The starting design was a 66-residue helical minibinder, modelled with its first and third helices against a DHHA1 domain-containing protein from Candidatus Nanohaloarchaea. All structures and binding changes described here were computed, not measured.

Target sequence: MQDEFNEVMDNYENEREIDREKMIIFFELESDFNITSSISTNMSTKTPDWIHLVIQKDEEANISARCQSGRVDLGKLMRKALPEEAVENGAEAGGHAKAAGASMDIEYLDEFKDNFTEIVD

Starting binder: QPFNFDEDFERFSELFDRFLDDPDAITPEDVAFMKRAIRRLGNSKAFRAAFPADEFDALAAFLESR

Modelled complex:
Amino acid sequence: MQDEFNEVMDNYENEREIDREKMIIFFELESDFNITSSISTNMSTKTPDWIHLVIQKDEEANISARCQSGRVDLGKLMRKALPEEAVENGAEAGGHAKAAGASMDIEYLDEFKDNFTEIVD
Amino acid sequence: QPFNFDEDFERFSELFDRFLDDPDAITPEDVAFMKRAIRRLGNSKAFRAAFPADEFDALAAFLESR
Repeated sequence: MQDEFNEVMDNYENEREIDREKMIIFFELESDFNITSSISTNMSTKTPDWIHLVIQKDEEANISARCQSGRVDLGKLMRKALPEEAVENGAEAGGHAKAAGASMDIEYLDEFKDNFTEIVD
Repeated sequence: QPFNFDEDFERFSELFDRFLDDPDAITPEDVAFMKRAIRRLGNSKAFRAAFPADEFDALAAFLESR
């Protein structure tokens, strides 16, 4: 676990996607959520106004969202960003202003990310 | 109160953050709610994705102690 965490962090700066206008960081990985949450916590502490989406990918996308300043309502944003077809096929999302989660079939992830970016002010 | 996925998920999330900040701020009524929410929401992948496993386990232990 410590070696796996260190390996992921070595690649974080090179592999994250950044929207500087909306202050969103996306980081996609195929590792355990325990490592994902450690990364999300570390990132969100350093940049509390930024929205951090850490996405575990396999057959589904499982997303952990953090924004420590609470400048947005992440629970509402995550629900709004779900594609209608994804919801029809069992996608879920929820949480509150500072922390939220979502799950969807992997084929909906790209549309979710586009929707999420579009609705963030 | 009847189960509502969105409302209970949001209320649980707010209490989760409060627990991390100050466990002594969690009332007995909050404890009862959080136990119910875990029973109702615990199998949701979205719910589990919202909360780091280590912090969730700490909360669960706290709830059992009350």

Binder helix 1 lay along the target strand running from E92 to H96. Helix 3 met target E60, R66, E92, A100 and A102, and the loop after it reached target S37. Each mutant was compared with the parent sequence, meaning the best design up to that point.

## Mutant 1: D6→E + F9→L + A53→Y

Binder D6 rested against target R79, F9 covered target A93, G94 and G95, and binder A53 had no consistent partner. The mutations brought a large predicted loss. The binder could not be placed reliably, leaving the cause unclear, though leucine may cover a flat, glycine-rich strand less well than an aromatic ring.

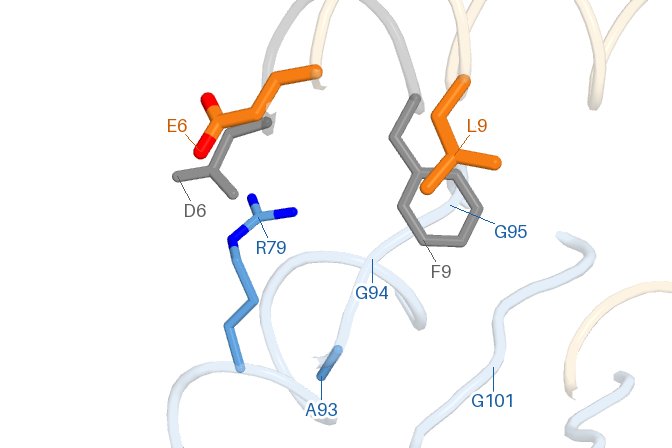
F9→L and D6→E near target R79 and A93–G95, with old side chains gray, new ones orange and target residues blue. The close-ups each come from a single predicted structure, whose polar contacts are dashed; the text counts only contacts that most of the models share.

## Mutant 2: A49→N + P52→D

Binder A49 only grazed target I63, S64, G101 and A102, while P52 sat against target S37. This pair was predicted to improve binding and entered the parent sequence. N49 hydrogen-bonded to target N62 and the backbone of A102, with a backbone hydrogen bond to S64 as well, and D52 bonded to target S38. Asparagine's amide can both donate and accept hydrogen bonds, which probably suited these strands.

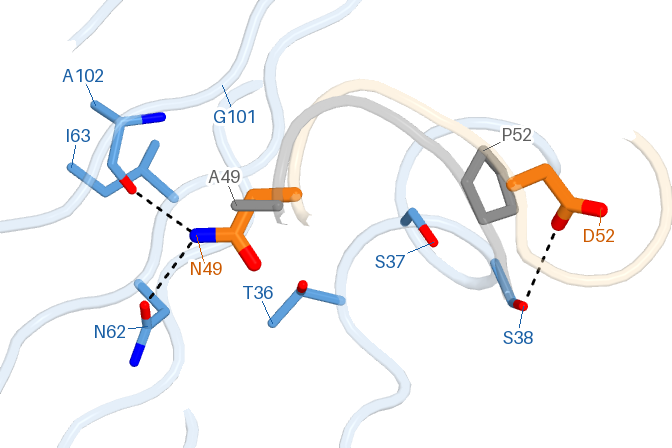
A49→N and P52→D beside target S37, S38, N62 and A102.

## Mutant 3: A46→K + A50→M + F51→D

Binder A46 nestled against target E92 and A102, and A50 against target A100. Backbone hydrogen bonds joined A50 to target R66 and F51 to target S37. Replacing all three was expected to reduce affinity sharply. No dependable binding arrangement emerged, perhaps because long side chains could not fit where the alanines had been.

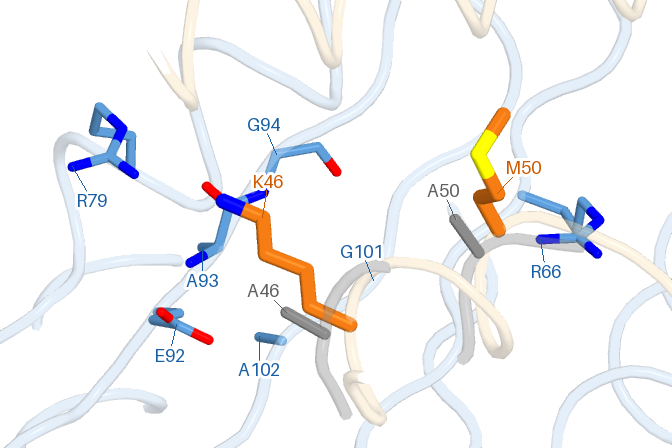
A46→K and A50→M, overlaid on the parent's pose, near target R66, E92 and A102.

## Mutant 4: D6→L + S44→Q

In the parent sequence, D6 formed a salt bridge with target R79, and loop residue S44 hydrogen-bonded to target E92. The result was a predicted loss. L6 still touched the arginine but could not pair with its charge, and Q44 merely brushed the glutamate. Either missing polar interaction could have been responsible.

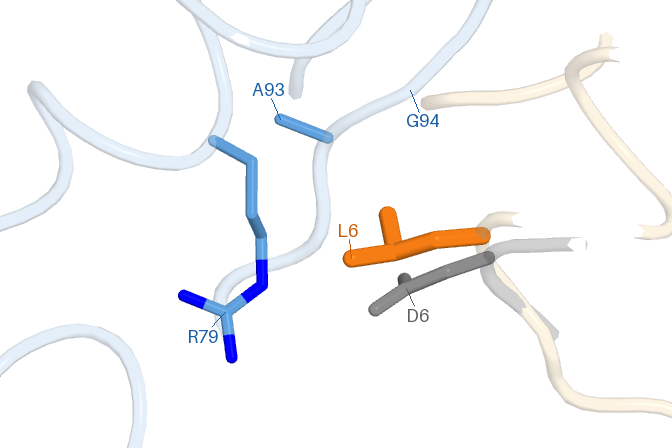
D6→L beside target R79, A93 and G94.

## Mutant 5: N49→A

This reversion removed the binder amide that bonded to target N62 and A102, while retaining binder D52. It was predicted to impair binding. A49 kept the backbone bond to target S64, but the amide's bonds vanished, as did those from binder S13 to target H96 and binder D52 to target S38. As a single mutation, it showed that N49 mattered to the prediction in its own right.

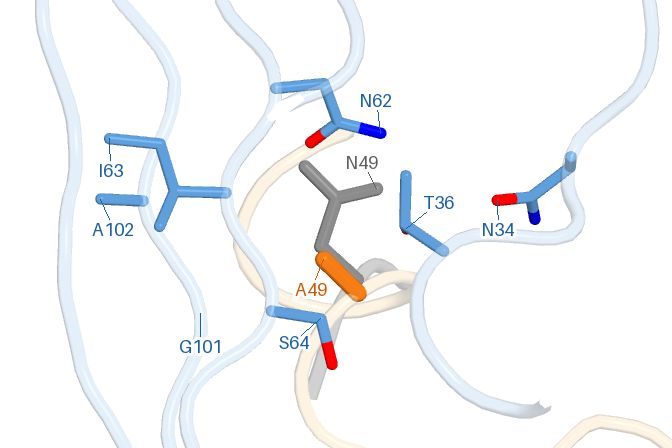
N49→A among target N62, I63, S64 and A102.

## Mutant 6: A50→Q

On binder helix 3, A50 touched target A100 and shared a backbone hydrogen bond with target R66. Glutamine here was expected to reduce affinity. Both interactions survived, so the contacts offered no explanation, although a longer, flexible side chain may be harder to accommodate.

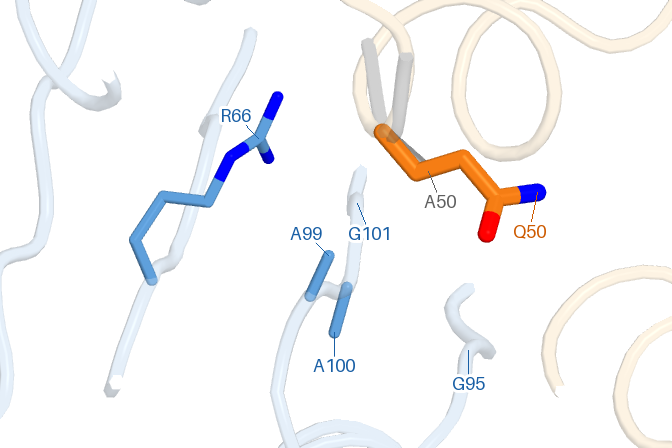
A50→Q near target R66, A99 and A100.

## Mutant 7: S13→T + A50→K

Binder S13 lay against target G95 and H96, with a backbone bond to the histidine, while A50 met target R66 and A100. A large predicted loss followed, and the binder's position was too uncertain to read contacts. Both mutations added bulk at the interface, making crowding a plausible cause.

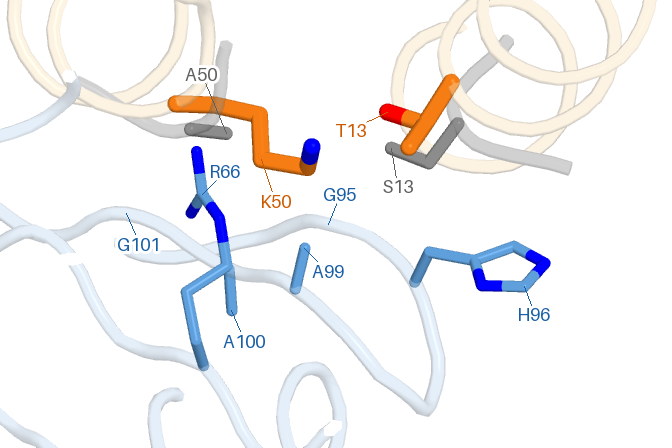
S13→T and A50→K with target R66, G95, H96 and A100.

## Mutant 8: E10→P + A53→V

Binder E10 sat near target D73, another negative charge, and A53 on helix 4 skimmed target S37. The combination was predicted to impair binding severely. V53 gained a backbone bond to that serine, but P10 hardly reached target G95, and binder F9 and S13 lost contacts along the strand. Proline lacks the backbone NH that a helix relies on, so distortion of helix 1 may have outweighed any relief of repulsion.

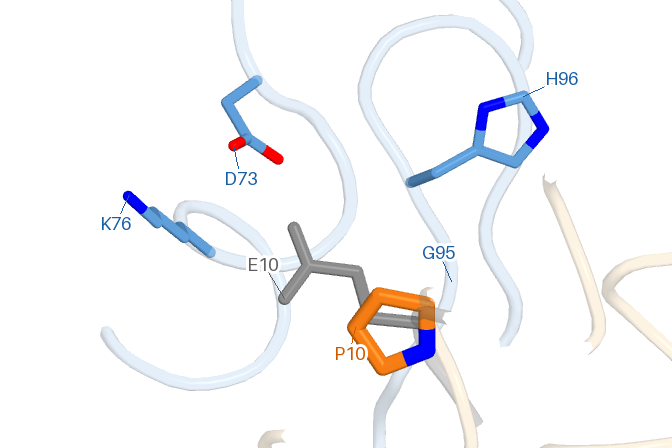
E10→P near target D73, K76, G95 and H96.

## Mutant 9: D6→A + D17→W + N49→R

All three binder residues had polar partners: D6 had target R79, D17 had target H96, and N49 had target N62 and A102. Exchanging them gave a predicted loss. R49 found hydrogen bonds to target N34, T36 and Q56, and binder D52 gained a salt bridge to target R66. However, A6 gave up its salt bridge, W17 touched the histidine without bonding, and the asparagine's side-chain bonds were gone. The new interactions apparently did not repay the old.

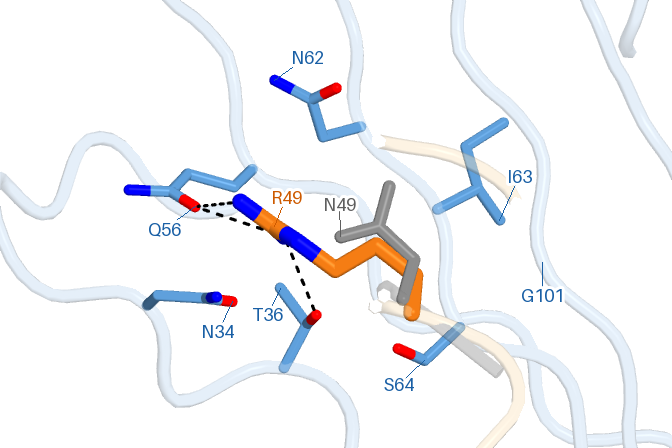
N49→R among target N34, T36, Q56 and N62.

## Mutant 10: D6→S + D17→Q + A46→G

The two binder aspartates held target R79 and H96, and the methyl group of A46 fitted against target E92 and A102. This mutant was expected to reduce affinity greatly. S6 stayed in contact without a salt bridge, while Q17 and G46 made only glancing contacts. Loosening both binding helices at once probably contributed, and glycine may also have made helix 3 less stable.

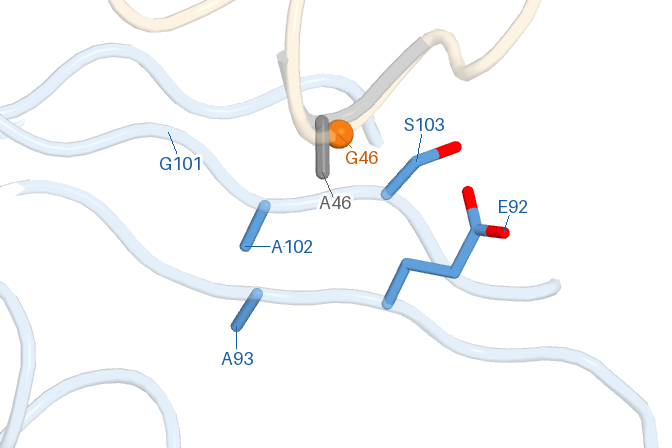
A46→G facing target E92, G101, A102 and S103.

## Mutant 11: F5→M

F5, early in binder helix 1, leaned on target E92. Methionine was predicted to impair binding. It touched the same glutamate, and binder A46 even added a contact with target A93, so the contacts did not account for the result.

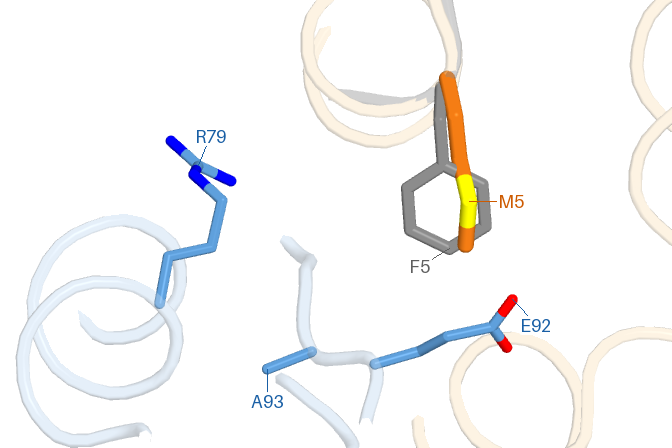
F5→M beside target R79, E92 and A93.

## Mutant 12: F9→W

The ring of binder F9 lay across target A93, G94 and G95. Enlarging it produced a predicted loss. W9 covered the same stretch, but binder S13 lost contact with target G95, and binder K45 no longer packed against target E60. The bigger ring may have nudged the surfaces apart.

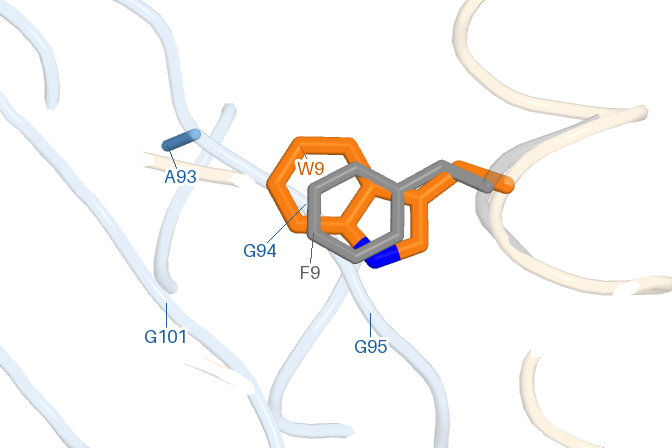
F9→W over target A93, G94 and G95.

## Mutant 13: D6→Q + S44→N + D52→L

Binder D6 paired with target R79, while S44 and D52 hydrogen-bonded to target E92 and S38, respectively. The predicted loss was large. Q6 nevertheless bonded to target R79 and the A93 backbone, N44 retained its predecessor's bond, and L52 settled against target T41. Losing the aspartates' interactions, or the bond from binder S13 to target H96, may have mattered, but no single mutation could be blamed.

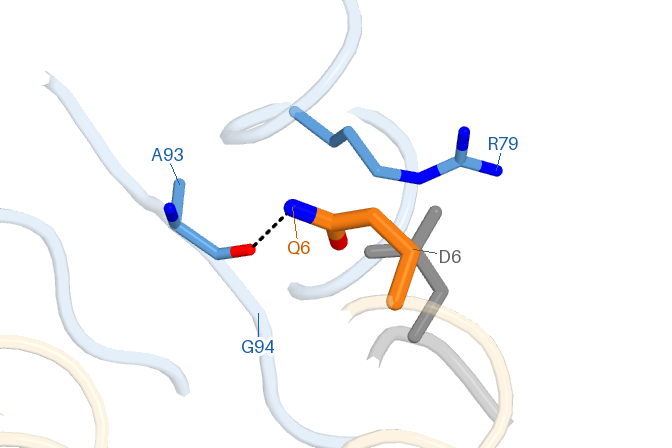
D6→Q with target R79, A93 and G94.

## Mutant 14: S13→G

Binder S13 faced target G95 and H96 from within helix 1. Removing its side chain was expected to enhance affinity, and G13 was carried forward. The backbone bond to target H96 remained. Binder E10 now touched that histidine too, and target A93 contacted binder A46 instead of F9. Glycine usually costs helix stability, but here it may have let the helix sit closer to the strand.

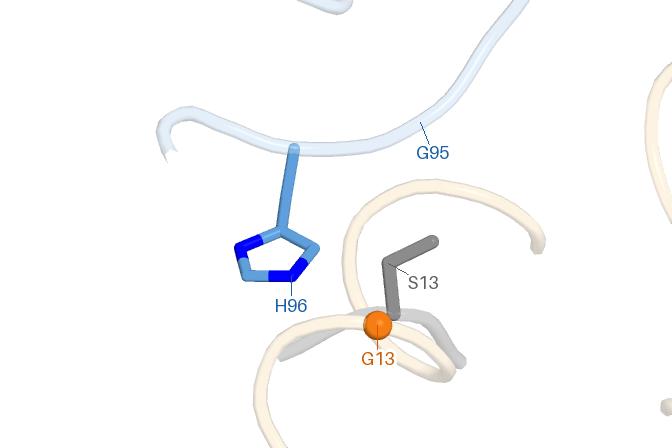
S13→G against target G95 and H96.

## Mutant 15: E29→D + F51→Y + A53→P

E29 on binder helix 2 had no lasting target contact, F51 made a backbone bond to target S37, and A53 grazed the same serine. Together the mutations gave a predicted gain, and all joined the parent sequence. D29 still had no partner, while Y51 and P53 only brushed target R66 and S37, respectively. These contacts did not explain the gain, though proline near the start of helix 4 might have steadied the adjoining loop.

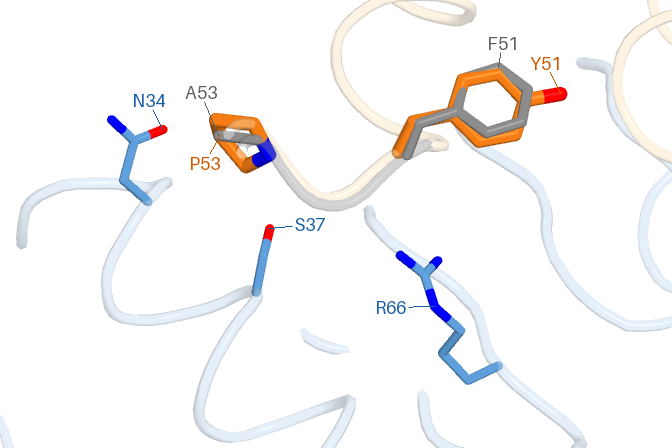
F51→Y and A53→P near target N34, S37 and R66.

## Mutant 16: E14→P + K45→E + D52→F

Binder E14 touched target H96, K45 formed a salt bridge with target E60, and D52 by now only skimmed target S37, S38 and R66. This set was predicted to impair binding heavily. The binder shifted, with F52 against target T41, R66, Q68, K98 and A99. P14 had no steady partner, and E45 touched target N62 with the salt bridge gone. Charge reversal, a proline within helix 1, or both likely outweighed the ring's new contacts.

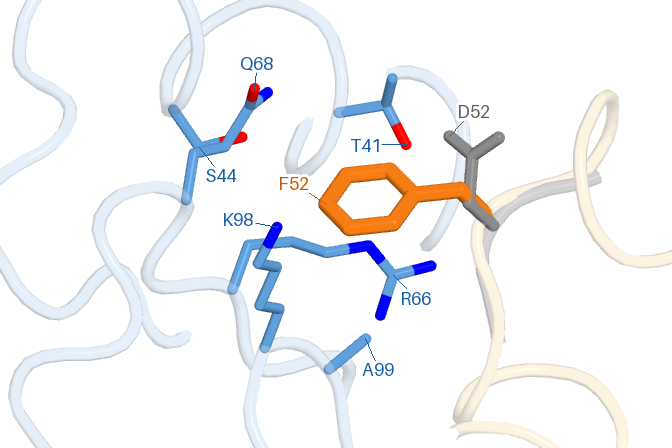
D52→F, with the old binder overlaid on the new pose, near target T41, R66, Q68, K98 and A99.

## Mutant 17: A25→S

A25 occupied a binder loop without any regular target contact. Serine left predicted binding essentially unchanged and was not kept. It found no partner either, consistent with a position outside the interface.

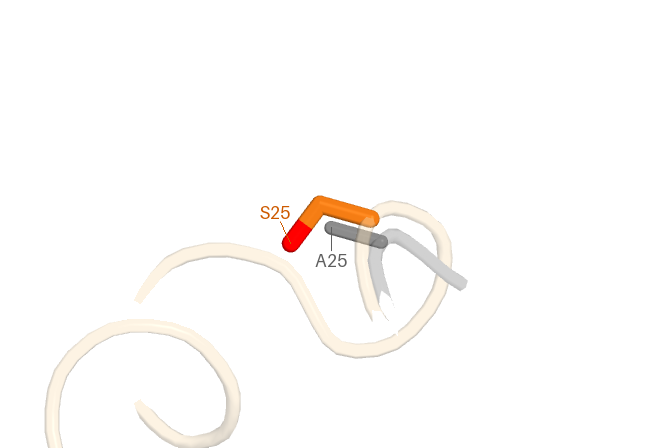
A25→S, with no target residue close enough to be drawn.

## The final design and what the predictions favored

The best design was mutant 15, carrying S13→G + E29→D + A49→N + F51→Y + P52→D + A53→P. It showed a large predicted gain over the start, with a confidently modelled interface.

Final binder: QPFNFDEDFERFGELFDRFLDDPDAITPDDVAFMKRAIRRLGNSKAFRNAYDPDEFDALAAFLESR

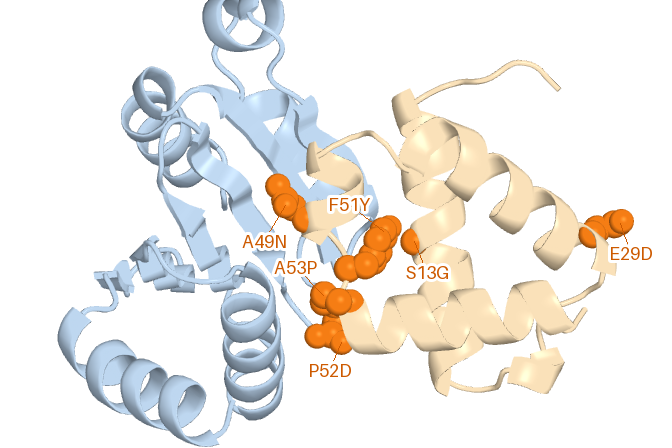
The final complex, with the target pale blue, the binder pale orange and side chains that differ from the start as orange spheres.

On binder helix 1, the predictions favored a close fit along the target strand: glycine at 13, phenylalanine over tryptophan at 9, and phenylalanine over methionine at 5, although F5 was not among the final contacts. On helix 3, they favored asparagine at 49, bonding to target N62 and A102, and a small alanine at 50.

Around this core, binder D6 and K45 supplied opposite charges to target R79 and E60, binder D17 and S44 hydrogen-bonded to target H96 and E92, and binder A46 provided compact packing. Every mutant that altered these gave a predicted loss, although none changed one alone. The main things to avoid appeared to be extra bulk at binder positions 9, 13, 46 and 50, proline within helix 1, and trading established salt bridges for new contacts elsewhere.